Designing a nanobody against a Shewanella DUF2441 protein

The target is a DUF2441 domain-containing protein from Shewanella, and the binder is a 119-residue nanobody.

Target sequence: MATYFTVDRSGTLLPESIINLRIDYSKIHIYAIENLITTEELINRTHQLYPDGLSNFGVQYLHEHNLIVKDTQTRQSLNFAPHIPVLEGIFEQVRLNEFPERPSRMQSMFGWCTKPDAVVFKEAHGNVHNIFEVHSGNAFIADQNLLYLGASIMGTYEFARKYWSGDRSNNYKPEAVIPLPSDIGVVVI

Starting nanobody: EVQLVESGGGLVQPGGSLRLSCAASGFTFSNYEMSWVRQAPGKGLEWVSYIDREGSFTNYADSVKGRFTISRDNSKNTLYLQMNSLRAEDTASYYCAREDYSEGPSLVWGQGTLVTVSS

Here is the predicted structure of the unmutated complex.
């Protein structure tokens, strides 16, 4: 059992609670592709891939077209460029094929290994959000600087293999991949 | 600590050009992908352009493709946006943004620089 630190930028965490996988998508916004698949069929295929459910991160990356990030402080949203879903898709495929014992990012939350690192992140993102402890015994510590597109699909696969193997770049930036469900602790700032 | 300071905005006529600059400090600039984001008065944020760490891959919103060029000089910790063939709908505050994947997708951005395209 280890303690990690997460900056609650969405404002959704509750102290001393459990954050769970989501298994009911009827209350979330899902973009349907009308010419390819109905919303109901898309939801069913998602349940086939992830029968235990998804994290909020997983819902956003699997179902959002032009990913929308909503900031609870400003209430604004921003579409990311389509390269971000492609990166996550390649990384998940490499995990499924070569590192199936690693926790899926689609079923995880994320945290910092030290409180000072979380504080630096909080300060960079407006310095208004609470930092929570997150307790987990099965988190995977990965180098976030390996979350990167290569010059080609095979290059991206090599970044993914290094990431899932637990390798470190020269600019090591550890991030905990914390599979849900996990225990949310106290507010620490 | 992390600072992103945009400059180069101003008033320009339709069809004109501007070059925006963003000076970065407080972090290792070359380790981060960068974007430009804009906000028209009274509207939401719109992603404009993306550049990878080395500047080898770029991408653009459809509304600016062919007219805007993102670039970076890692030796100067500076991000650029060359804006050509400006239109009235390009009027916005333009923000330099560091992409951050920690705890999901997010941006760290500066205070912005205003571009007004008006005759």
């Amino acid at each position: 059992m280890a303690t990690y630190f997460t900056v609650d930028r969405s404002g959704t965490l509750l102290p001393e609670s459990i954050i769970n996988l989501r298994i009911d998508y009827s209350k979330i916004h899902i973009y349907a592709i009308e010419n390819l698949i109905t919303t109901e069929e898309l939801i069913n295929r998602t349940h086939q891939l992830y029968p235990d459910g998804l994290s909020n991160f997983g819902v956003q990356y699997l179902h959002e077209h032009n990913l929308i990030v909503k900031d609870t402080q400003t209430r604004q949203s921003l579409n990311f460029a389509p390269h971000i879903p492609v990166l996550e898709g390649i990384f998940e495929q490499v995990r499924l094929n070569e590192f199936p014992e690693r926790p899926s990012r689609m079923q995880s939350m994320f945290g910092w290994c030290t409180k000072p690192d979380a504080v630096v992140f909080k300060e960079a993102h407006g310095n208004v959000h609470n930092i929570f402890e997150v307790h987990s015994g099965n988190a995977f510590i990965a180098d976030q600087n390996l979350l990167y597109l290569g010059a080609s699909i095979m290059g991206t696969y090599e970044f993914a293999r290094k990431y899932w193997s637990g390798d470190r770049s020269n600019n090591y930036k550890p991030e905990a991949v914390i599979p849900l469900p996990s225990d949310i602790g106290v507010v620490v700032i | 600590e992390v600072q992103l300071v945009e400059s180069g905005g101003g008033l320009v006529q339709p069809g004109g050009s501007l070059r925006l600059s963003c000076a970065a400090s407080g972090f290792t600039f070359s380790n981060y992908e960068m974007s430009w984001v804009r906000q028209a008065p009274g509207k939401g944020l719109e992603w404009v352009s993306y550049i990878d760490r080395e500047g080898s891959f770029t991408n653009y919103a459809d509304s600016v493709k062919g007219r805007f060029t993102i670039s970076r000089d890692n030796s100067k910790n500076t991000l650029y946006l060359q804006m050509n063939s400006l239109r009235a709908e390009d009027t916005a505050s333009y923000y330099c943004a560091r992409e951050d994947y920690s705890e999901g997708p997010s941006l760290v951005w500066g205070q912005g620089t205003l571009v007004t395209v008006s005759s």

The target's site combines helix residues such as H83, I84, F121 and H125, strand residues such as T6, L67 and W112, and loop residues such as R9, Y148 and K173. Numbering is sequential along each chain and follows no antibody scheme.

All structures and outcomes here are computed rather than measured, with each substitution's effect inferred from a predicted interface. Each variant makes one substitution in the running best, initially the starting nanobody, and is compared with it.

1. What does R98A, in CDR3, do? Result: predicted binding is much weaker. The arginine only grazes target A124, yet with alanine the nanobody cannot be placed reliably. So slight a contact does not explain the loss.

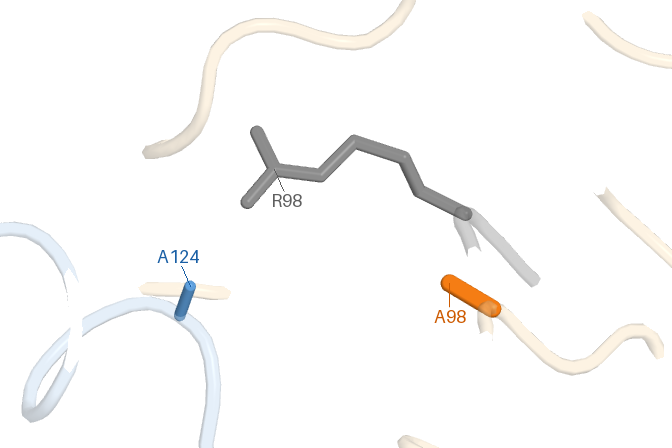
R98A beside target A124, with the old side chain gray, the new one orange and the target blue. Here and below, any dashes link polar atoms that lie close in one sampled model; a bond that most other predictions lack is treated as absent in the text.

2. How does R98M, with a long but neutral side chain, fare? Result: it is computed to be strongly unfavorable. The binding mode is again uncertain, suggesting that length alone cannot replace arginine's charged, hydrogen-bonding tip.

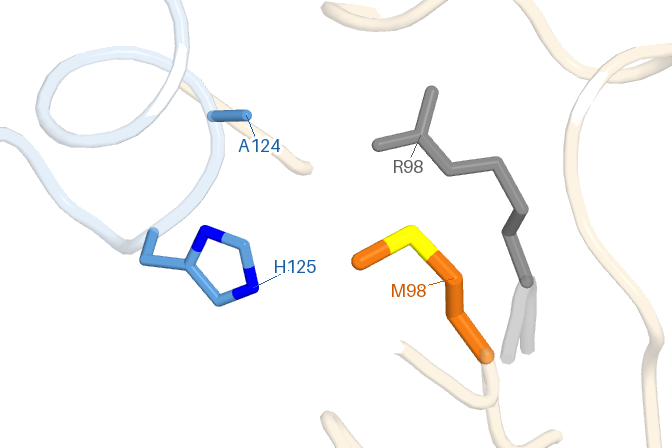
R98M with target A124 and H125.

3. What follows from Y50W in CDR2? Result: predicted binding falls sharply. Tyrosine rests against target H83, while tryptophan yields no dependable complex. The larger ring may fit this space poorly.

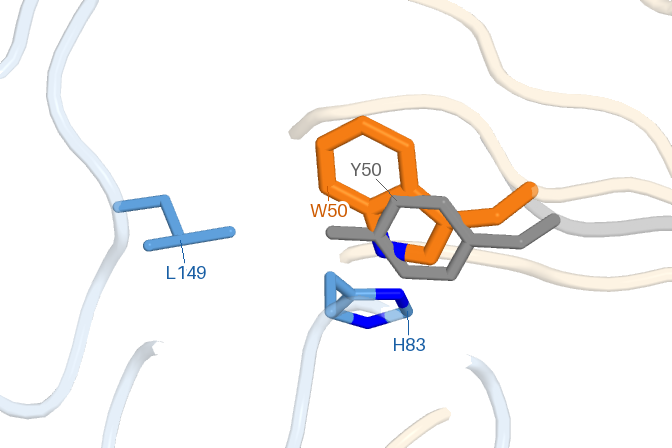
Y50W with target H83 and L149.

4. What is the effect of R53L, also in CDR2? Result: predicted binding is far weaker. Arginine hydrogen-bonds to the backbone of target N145 and lies against target Y148, which its own backbone also hydrogen-bonds. Leucine's side chain cannot form hydrogen bonds, which may be why the placement becomes uncertain.

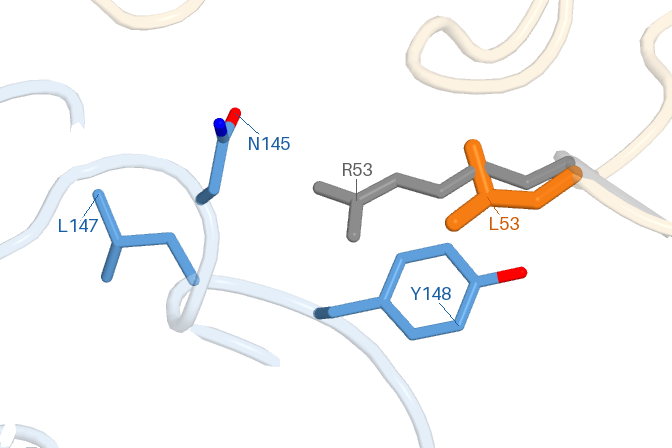
R53L, overlaid on the earlier pose, with target N145, L147 and Y148.

5. How does CDR3 respond to Y101D? Result: the substitution is computed to be highly unfavorable. Tyrosine contacts target I84, and aspartate leaves no convincing arrangement. A small, charged group is probably a poor partner for that nonpolar side chain.

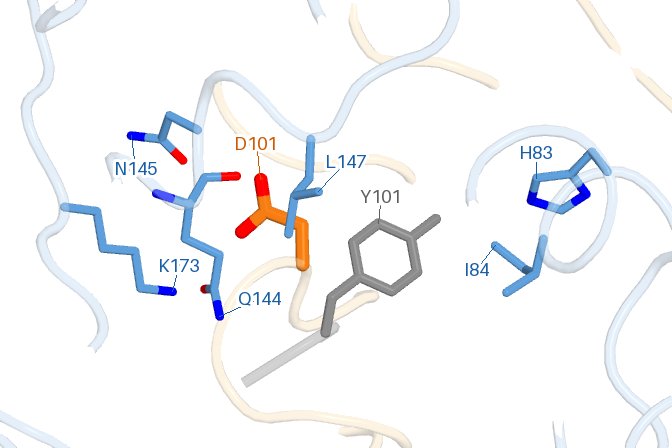
Y101D, overlaid on the earlier pose, with target residues including H83, I84 and L147.

6. What happens with Y50A? Result: predicted binding drops steeply. Alanine removes the ring that meets target H83, and the complex is poorly defined. Since tryptophan also fares badly, the position seems to need a particular size and shape.

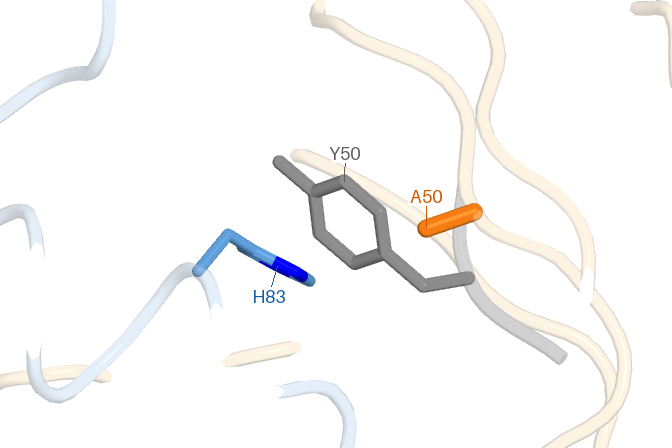
Y50A beside target H83.

7. What does D52N, in CDR2, do? Result: predicted binding is stronger, and this variant becomes the running best. Both side chains lie against target Y148, but a neutral amide may suit the aromatic ring better than a carboxylate. Elsewhere, binder R53 gains packing with target N145 and binder Y101 with target L87, while binder L107 leaves target L78.

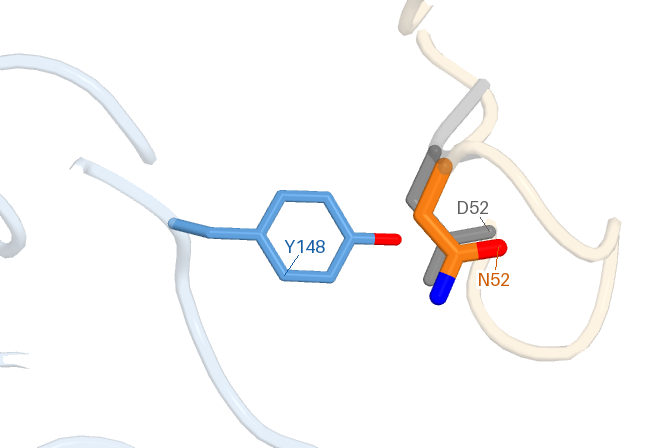
D52N beside target Y148.

8. With N52 in place, how does R53P fare? Result: it is computed to be strongly unfavorable. Arginine engages target N145 and Y148, whereas the proline variant has no trustworthy placement. Like leucine, proline lacks a polar tip, and it also constrains the backbone and removes its NH.

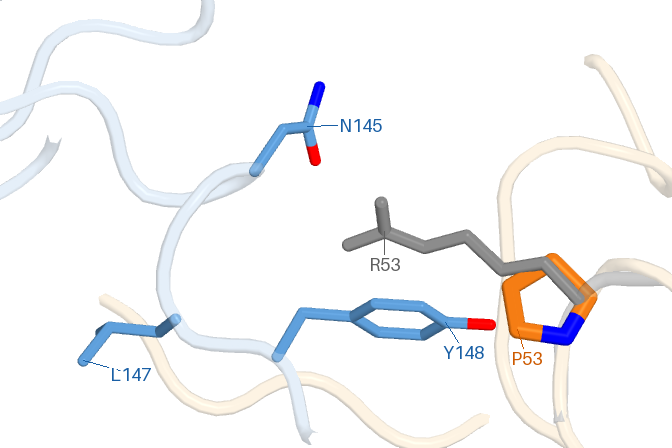
R53P, overlaid on the earlier pose, with target N145, L147 and Y148.

9. What comes of N31K in CDR1? Result: predicted binding is much weaker. Asparagine hydrogen-bonds to target N171, and with lysine the binding mode is unresolved. A long, positive side chain probably cannot reproduce the short amide's geometry.

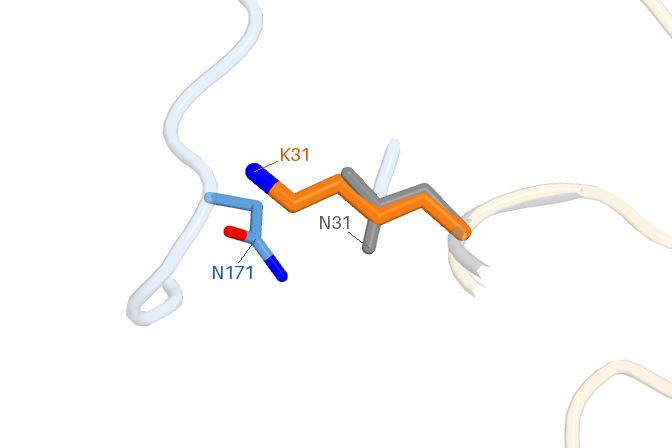
N31K, overlaid on the earlier pose, with target N171.

10. What about E33D, in the same loop? Result: predicted binding is weaker. Glutamate sits against target Y148, which aspartate, one carbon shorter, scarcely reaches. Binder R53 loses its backbone hydrogen bond to Y148 and its packing with target N145, and binder Y101 parts from target L87. New contacts from binder F57 and L107 to target L149 and L78, respectively, apparently do not compensate.

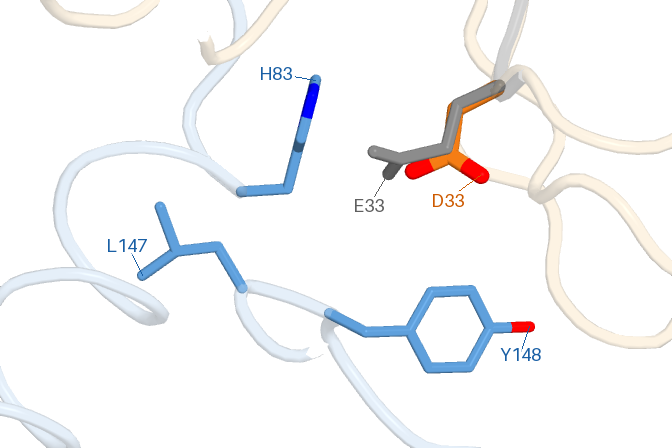
E33D with target H83, L147 and Y148.

11. How does R98V behave? Result: it is computed to be very unfavorable. Arginine only brushes target A124 and H125, but valine, like alanine and methionine, leaves the complex in doubt. Arginine may support the shape of CDR3, though its target contacts cannot establish that.

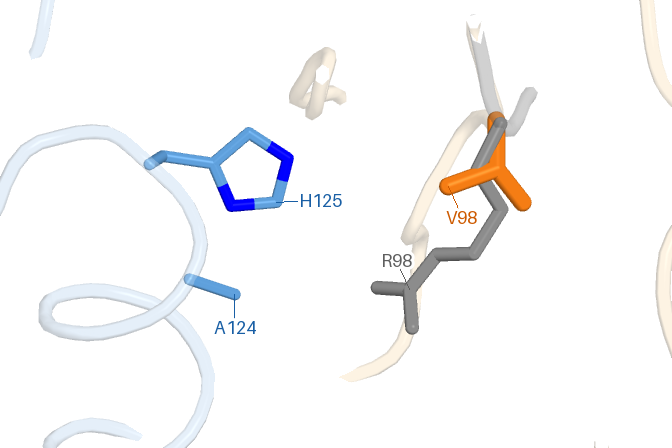
R98V, overlaid on the earlier pose, with target A124 and H125.

12. What is the effect of D100H in CDR3? Result: predicted binding is far weaker. Aspartate nestles against target F121 and H125, while histidine gives no reliable fit. Either the added bulk or the lost negative charge could be responsible.

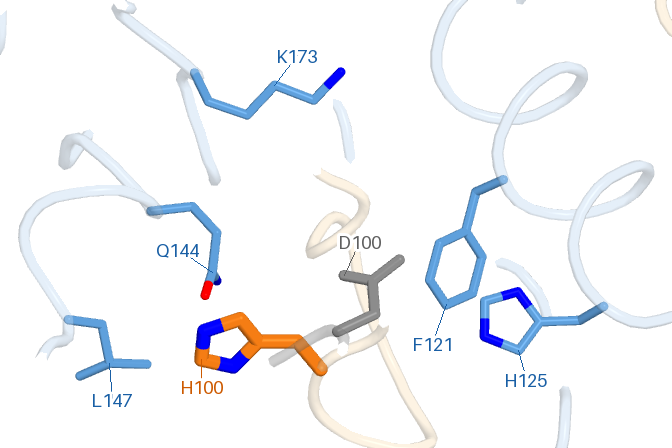
D100H with target residues including F121, H125 and K173.

13. What happens with Y50L? Result: predicted binding weakens greatly. With leucine replacing the ring beside target H83, the nanobody's position is uncertain. Taken with tryptophan and alanine, this suggests that hydrophobicity is insufficient and that tyrosine's shape or hydroxyl matters.

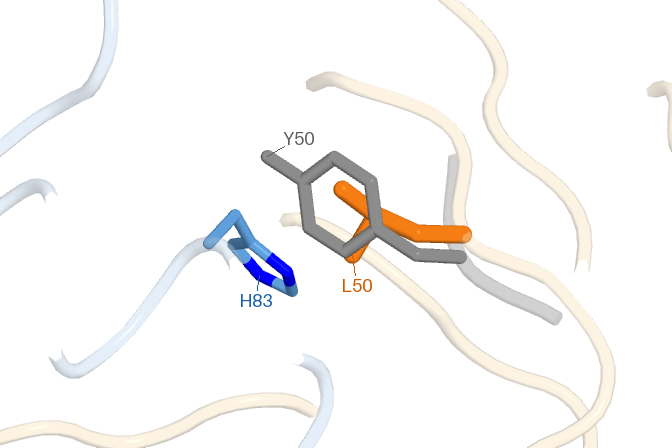
Y50L beside target H83.

14. How does E103Q, in CDR3, fare? Result: it is computed to be favorable and joins D52N in the running best. Both residues hydrogen-bond to target T6, W112 and the V7 backbone, and contact target T6, V7, F110 and F121. Their own backbones bond to target R9 and E175. Glutamine may keep this network while avoiding the cost of enclosing a charge. Binder S102 also gains a hydrogen bond to target K173, while binder R53 loses packing with target N145.

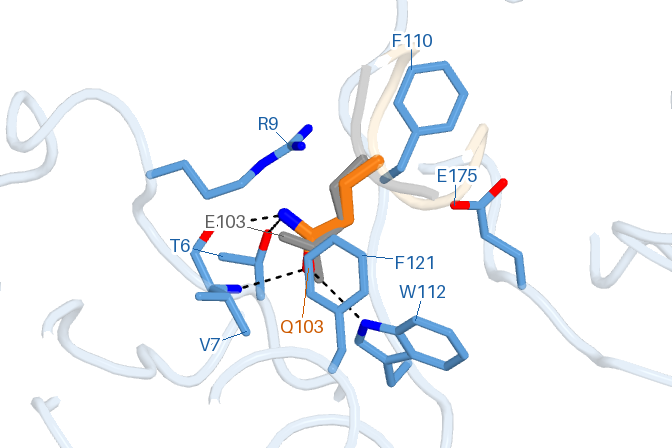
E103Q among target T6, V7, R9, F110, W112, F121 and E175.

15. What follows from P105L, further along CDR3? Result: predicted binding is stronger, and the substitution is carried forward. Proline contacts target Y61, L67 and I84. Leucine keeps the last two, trades Y61 for target F80 and adds a backbone hydrogen bond to target R9. A flexible hydrophobic side chain on a freer backbone plausibly suits this patch. Meanwhile, binder Q103 shifts its packing from target F110 to W112, and binder Y101 loses hydrogen bonds to target H83 and Q144.

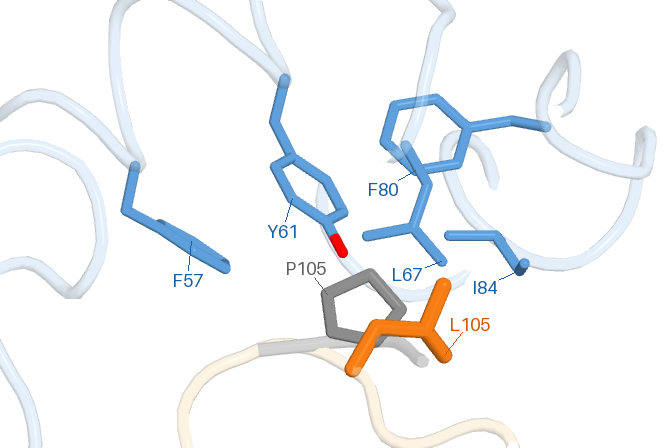
P105L with target F57, Y61, L67, F80 and I84.

16. What does S102E, in the same loop, do? Result: predicted binding is weaker, so serine stays. Both residues contact target W112 and F121. Serine hydrogen-bonds to target Q144 and K173, whereas glutamate presses against them and forms a salt bridge with K173. Binder D100 loses its own bridge to that lysine, and binder S106 loses contact with F121. The two acids may compete for one partner, a cost that new hydrogen bonds from binder D100 to target H125 and binder Y101 to target Q144 seem not to offset.

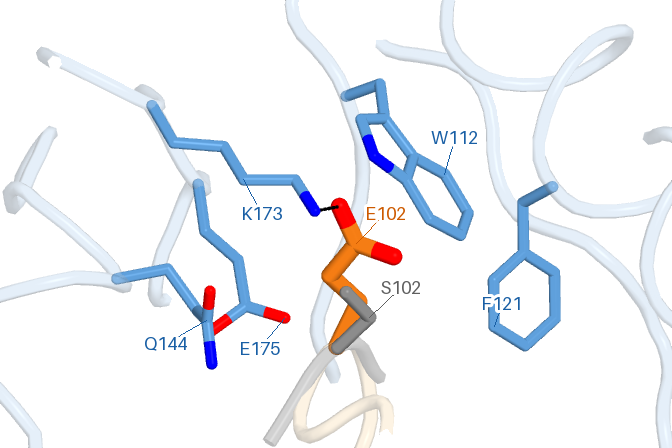
S102E with target W112, F121, Q144, K173 and E175.

The overall best design carries D52N, E103Q and P105L. Its predicted binding is far stronger than the starting nanobody's, and its interface is modelled with confidence.

Final nanobody: EVQLVESGGGLVQPGGSLRLSCAASGFTFSNYEMSWVRQAPGKGLEWVSYINREGSFTNYADSVKGRFTISRDNSKNTLYLQMNSLRAEDTASYYCAREDYSQGLSLVWGQGTLVTVSS

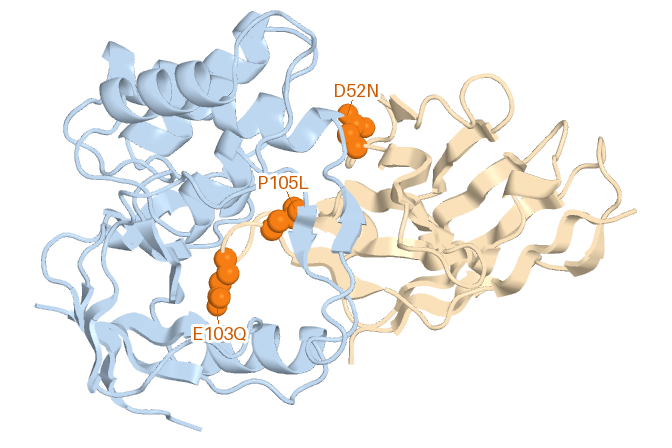
The final complex, with the target pale blue, the binder pale orange and the substituted side chains as orange spheres.

The predictions favor an interface centred on CDR3. They prefer a neutral amide at binder position 103 for the network around target T6, V7 and W112, and leucine at 105 for the nonpolar patch of target L67, F80 and I84. Nearby, they favor aspartate at 100, paired with target K173, tyrosine at 101 against target L87 and L147, and a small serine at 102.

Around target Y148, the predictions favor the binder's neutral N52, long E33 and hydrogen-bonding R53. Binder Y50 meets target H83, and binder N31 bonds to target N171. Framework residues V37, L45 and W47 add packing, although no variant tests them.

The predictions argue against a second acid near target K173, a shorter acid at binder position 33, lysine at 31, histidine at 100 and aspartate at 101. They also disfavor every replacement tried for binder Y50, R53 and R98, even though R98 makes little contact with the target.